# Design review: a minibinder for a bacterial LPD11 domain-containing protein

Target sequence: MEDWSKKEPRFCYMLLDRLRQDCEYYLRIGGSANCLWADSEKEQIQTMIDIWNSFPDGDKPEWLTMEQINEFAQKMGVDI

Starting minibinder, 88 residues: SLEELMKLIEDAMDEIKKFVARTGKGDLDEAMKHISKAYILADEALKSGEPLDFEATNISLFAVQDYLPPSQFNKIIRLLLEVYNANQ

Predicted starting complex, target first:
Amino acid sequence: MEDWSKKEPRFCYMLLDRLRQDCEYYLRIGGSANCLWADSEKEQIQTMIDIWNSFPDGDKPEWLTMEQINEFAQKMGVDI
Amino acid sequence: SLEELMKLIEDAMDEIKKFVARTGKGDLDEAMKHISKAYILADEALKSGEPLDFEATNISLFAVQDYLPPSQFNKIIRLLLEVYNANQ
């Protein structure tokens, strides 16, 4: 399990944005885990949650909320 | 490994050229500058035995993400993370 709080913050922001883009692409093309950073839809969503939570409240990205992550999970068939 | 990362970066150089030739989109000179810097940084780390400059390599690789198929780019970033973790 990665400890995202120990990774360089710029990498974490860039990866989280990439994970979001992968989810959007996944939904646009009708669902292929092959386009996701993670090995599965569940791992993709859990990684997004883990990275998002690794930021202190004042450092959460303005372009992604936990509500939006939950919406991705629902649309991608992931039970969180 | 750094050797595997360098191989994937070489493959990405070829794919960037194909993307620009196929689509006419992007800036080939700028994209090749970024991907070449990532290659050079990895090569310097391999030859010196010093840890890879993760921030500089990360910035260079993400600068070209739109030139690559998602699966190809994601594989590169996963390997970059593995290299980083191995040097902790």

The target is a bacterial LPD11 domain-containing protein, of which this sequence may be a single domain. Its site combines helical residues, including R10, F11, M14, R18 and D22, with loop residues such as E2, K7 and W37. The binder meets this surface with helices 3 and 4.

All structures and binding effects here are computed predictions, and experiments might show something different. Each candidate is compared with the baseline, the best design up to that point.

## 1. N85R

Binder N85, on helix 4, hydrogen-bonds to target E2. The predicted outcome of N85R is a large loss of binding. The candidate has no reliable placement on the target, so its contacts cannot be read. Arginine could pair with glutamate in principle, but it may be too long for this spot.

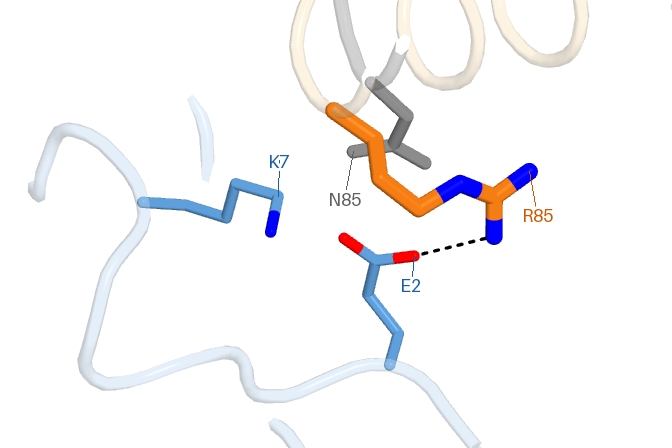
N85R is shown with the old side chain in gray, the new one in orange, and target E2 and K7 in blue. In every panel, a dashed line is a polar contact in that particular model; the text follows the consensus of the predictions, so the two can differ.

## 2. N74I

Binder N74, on helix 4, hydrogen-bonds to target R18 and D22 and rests against W37. Between the baseline and the N74I candidate, the better predicted binder is the baseline, by far. No dependable bound arrangement emerges. Isoleucine's side chain cannot form hydrogen bonds, so it probably leaves the charged target pair without a partner.

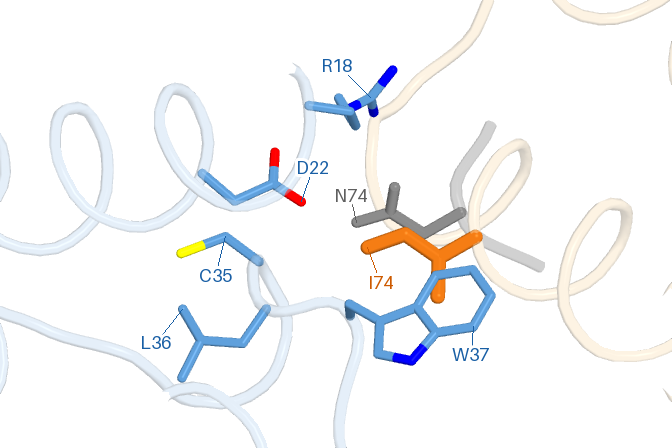
N74I is shown with target R18, D22, C35, L36 and W37.

## 3. I59Y

Binder I59, on helix 3, lies against target R10. The sequence containing I59Y is predicted to bind more loosely. The tyrosine gives up that contact and only grazes target M14, suggesting that the ring fits less well than a compact, branched side chain. A new salt bridge between binder R78 and target D39 does not make up the difference.

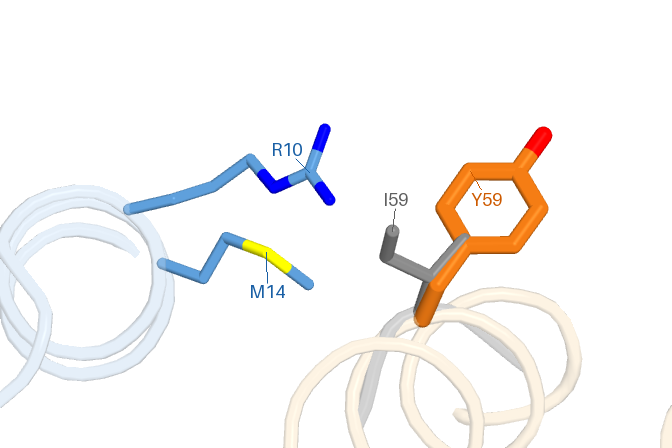
I59Y is shown with target R10 and M14.

## 4. Y84N

Binder Y84, on helix 4, leans on target K7. For the Y84N candidate, binding is expected to deteriorate. Asparagine makes no lasting contact with the target, likely because it lacks the ring's reach and surface. The salt bridge from binder R78 to target D39 appears again, without rescuing the candidate.

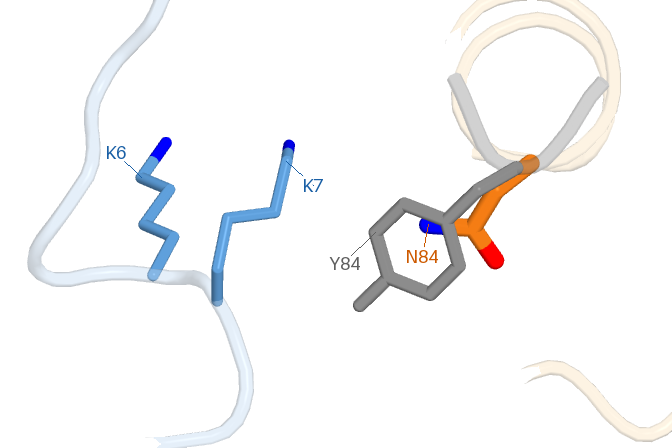
Y84N is shown with target K6 and K7.

## 5. Q65R

Binder Q65, on helix 3, hydrogen-bonds to target R18. The call for Q65R is that predicted binding is sharply down. The modelled complex is too uncertain to interpret. A plausible cause is repulsion, since a neutral partner of the target arginine becomes another positive charge.

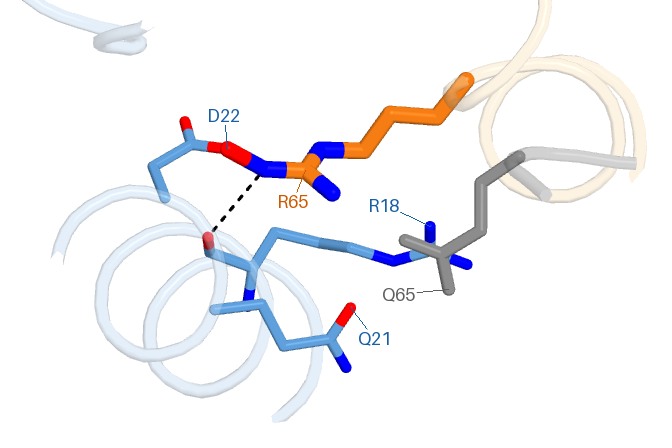
Q65R is shown with target R18, Q21 and D22.

## 6. R78M

Binder R78, on helix 4, lies against target W37 and hydrogen-bonds to its backbone. The computed outcome of R78M is a large loss of binding, and the binder's position becomes uncertain. Methionine keeps a long, flexible chain but cannot donate a hydrogen bond, which suggests that arginine's polar tip matters.

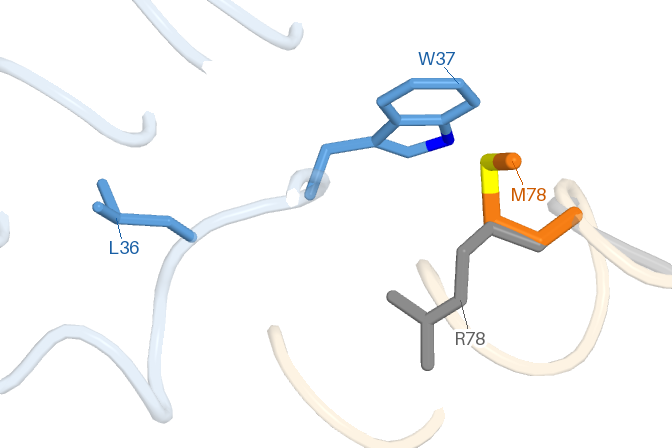
R78M, laid onto the baseline's pose, is shown with target L36 and W37.

## 7. R78F

This edit puts an aromatic ring where binder R78 meets target W37 and its backbone. Of the baseline and the R78F candidate, the baseline is predicted to bind far better. Again there is no trustworthy pose. Phenylalanine, like methionine, offers only nonpolar contact, which apparently cannot replace arginine's hydrogen bond or charge.

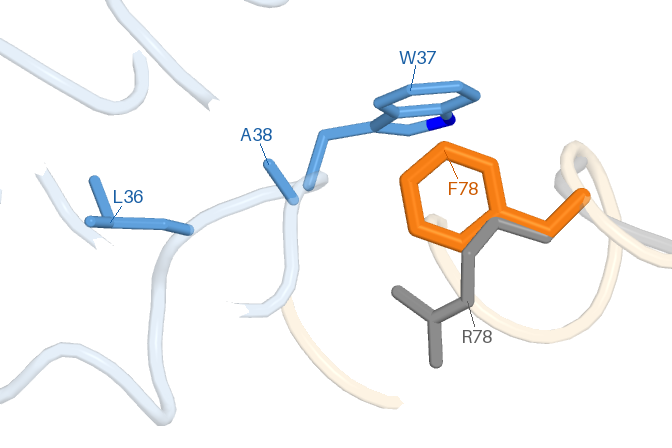
R78F, laid onto the baseline's pose, is shown with target L36, W37 and A38.

## 8. N74D

Aspartate keeps roughly the shape of binder N74, which bonds to target R18 and D22, but adds a negative charge. The sequence containing N74D is predicted to bind much more loosely, with no clear binding geometry. The charge might suit target R18, but it probably repels D22, and the amide's hydrogen-bond donor is gone.

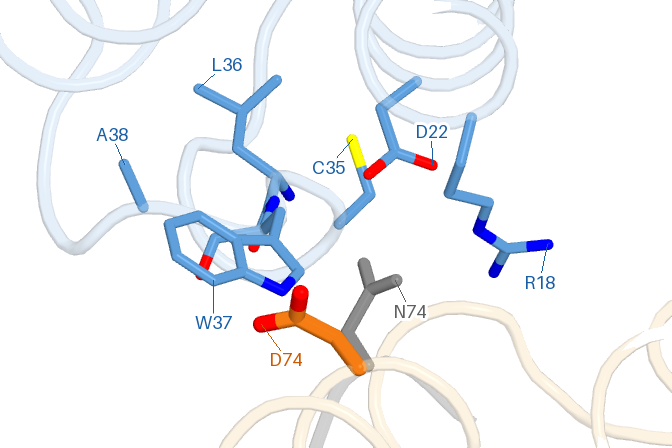
N74D, laid onto the baseline's pose, is shown with target R18, D22, C35, L36, W37 and A38.

## 9. I77M

Binder I77, on helix 4, sits against target F11. For the I77M candidate, modelled binding deteriorates. Methionine only brushes target F11 and W37. Both side chains are hydrophobic, so isoleucine's firmer, branched shape is the likely advantage.

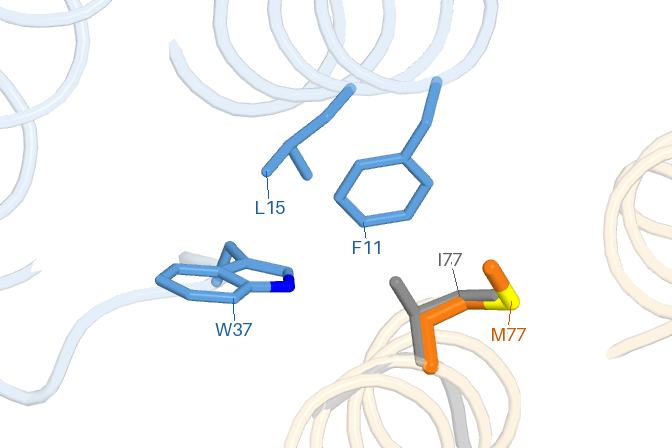
I77M is shown with target F11, L15 and W37.

## 10. L81Q

Binder L81, on helix 4, nestles among target E2, W4, K7, F11 and W37. The call for L81Q is that predicted binding is far down. The candidate cannot be placed with confidence. A polar amide is presumably costly to bury among these aromatic rings. The starting design remains the baseline.

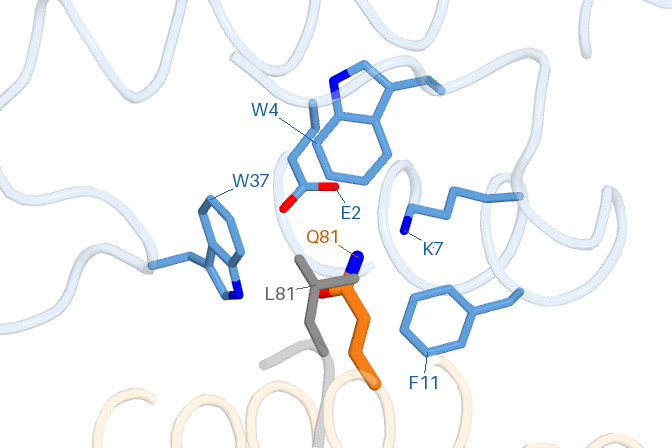
L81Q is shown with target E2, W4, K7, F11 and W37.

## 11. P70Y

Binder P70, on helix 4, engages target R18 through a backbone hydrogen bond. The predicted outcome of P70Y is a gain in binding. Tyrosine keeps that bond and spreads against target R18, D22, Y25 and C35. The ring likely helps by covering surface that proline cannot reach. P70Y is carried into the baseline.

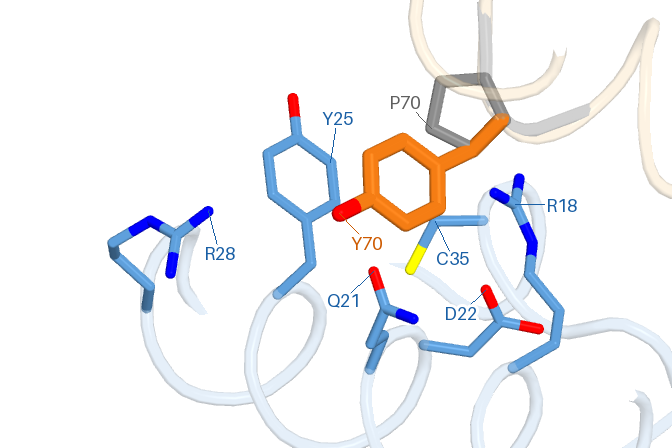
P70Y is shown with target R18, Q21, D22, Y25, R28 and C35.

## 12. N58M

Binder N58, on helix 3, touches target F11. Between the baseline and the N58M candidate, the better predicted binder is the candidate. Methionine retains that contact and also reaches target R10. Its longer, nonpolar chain probably suits the phenyl ring and the arginine's hydrocarbon stem better than an amide does. The baseline becomes N58M/P70Y.

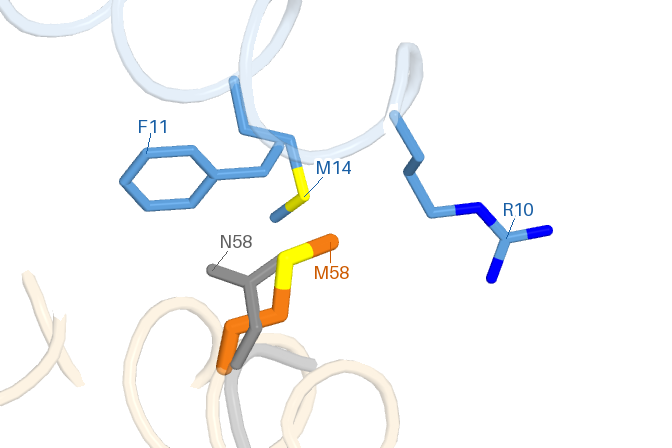
N58M is shown with target R10, F11 and M14.

## 13. N74H

In this baseline, binder N74 touches target W37 and hydrogen-bonds to R18, D22 and the backbone of C35. The sequence containing N74H is predicted to bind more tightly.

Histidine keeps the bonds to target R18 and D22, moves the backbone bond to L36, and presses against both L36 and W37. Unlike isoleucine or aspartate, it can both donate and accept side-chain hydrogen bonds, so it seems to preserve asparagine's role while adding surface.

Other contacts change too and may contribute. Binder F54 gains target E8, target W37 meets binder I77 instead of L81, and binder Y70 loses its backbone bond to target R18. The baseline becomes N58M/P70Y/N74H.

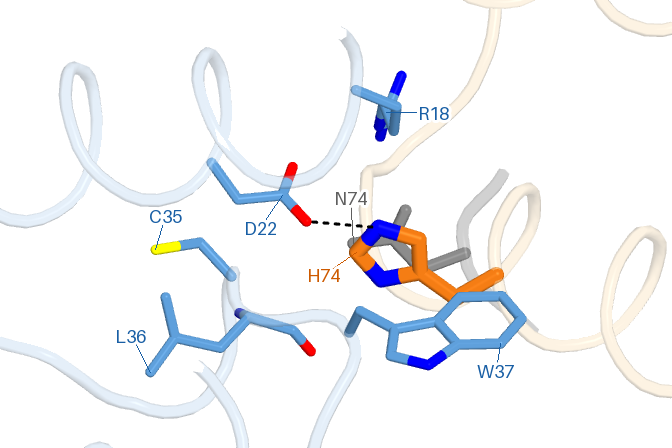
N74H is shown with target R18, D22, C35, L36 and W37.

## 14. L81Y

Binder L81 now contacts target E2, W4, K7 and F11. For the L81Y candidate, binding is expected to deteriorate greatly. The pose shifts, and tyrosine touches only target W37. Binder E55 trades its salt bridge with target R10 for contacts with K7, F11 and the E8 backbone. Binder F54 loses target E8, and binder M58 loses target R10. The ring is probably too bulky for leucine's place.

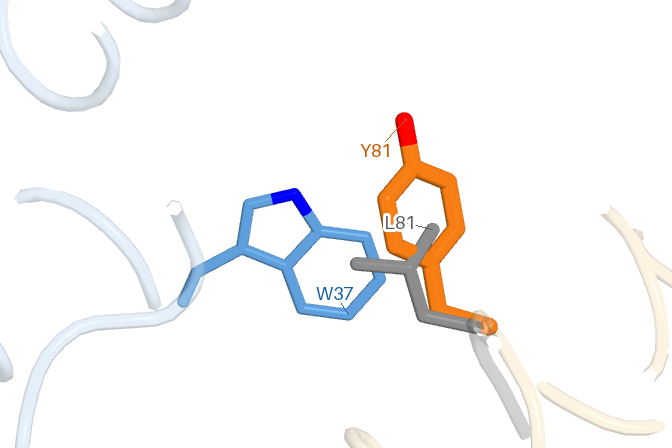
L81Y is shown with target W37, with the old binder laid onto the new pose.

## 15. E55D

Binder E55, on helix 3, lies along target R10 and forms a salt bridge with it, while sitting near the like-charged target E8. The call for E55D is that predicted binding is about flat. The shorter aspartate loses target R10 and stays close to E8, so the contacts do not explain why the edit costs so little. The baseline keeps E55.

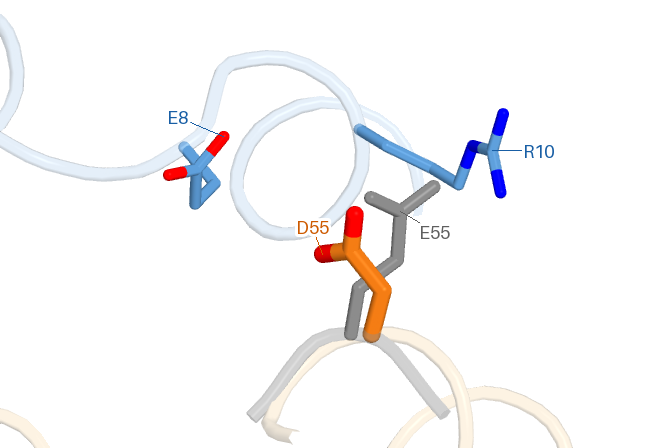
E55D is shown with target E8 and R10.

## 16. I77W

Binder I77 now rests against both target F11 and W37. The predicted outcome of I77W is a large loss of binding, and no credible complex results. Tryptophan probably overfills the space. Together with I77M, this points to a position where shape matters as well as hydrophobicity.

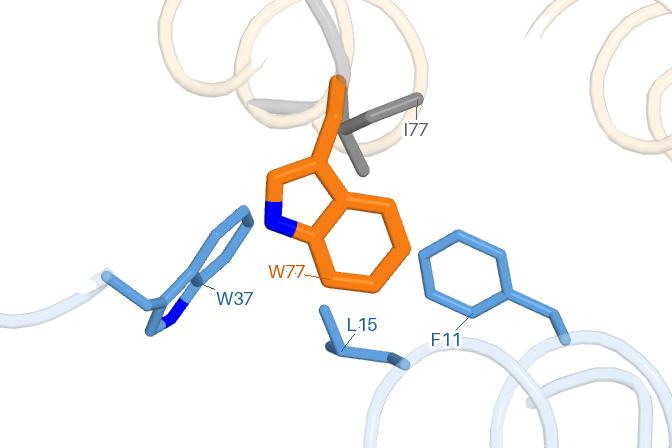
I77W, laid onto the baseline's pose, is shown with target F11, L15 and W37.

## The resulting design

The best design overall is N58M/P70Y/N74H. It is predicted to bind far better than the start, and its interface is modelled with confidence.

Final sequence: SLEELMKLIEDAMDEIKKFVARTGKGDLDEAMKHISKAYILADEALKSGEPLDFEATMISLFAVQDYLPYSQFHKIIRLLLEVYNANQ

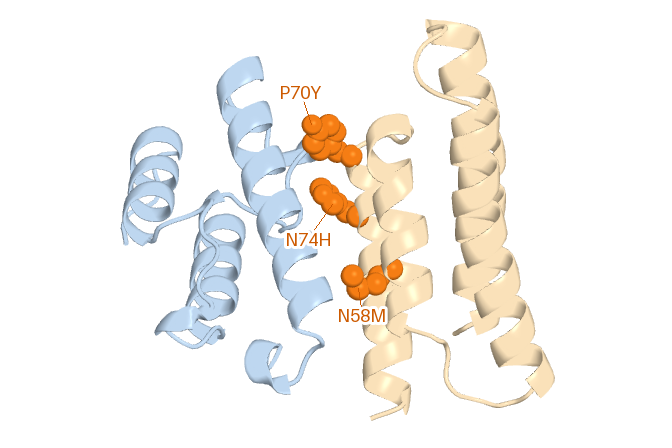
The final complex is shown with the target in pale blue, the binder in pale orange, and the side chains changed by N58M/P70Y/N74H as orange spheres.

## What this target wants from a binder

Around target F11, the predictions favor fitted hydrophobic side chains: methionine at binder position 58, isoleucine at 77 and leucine at 81. Binder F54 and F62 also line this patch, though neither is tested. Nearby, binder I59 and Y84 fare better than their replacements.

Around target R18 and D22, they favor neutral hydrogen-bonding partners, namely binder Q65 and H74, with Y70 extending the contact toward target Y25 and C35. Toward the target loops, they favor keeping binder R78 for the backbone of target W37, and binder N85 for target E2 and K7.

On the binder, the predictions argue against large aromatic rings at 59, 77 and 81, methionine at 77, a polar amide at 81 or 84, and arginine at 65 or 85. They also disfavor side chains that cannot donate a hydrogen bond at 74 or 78.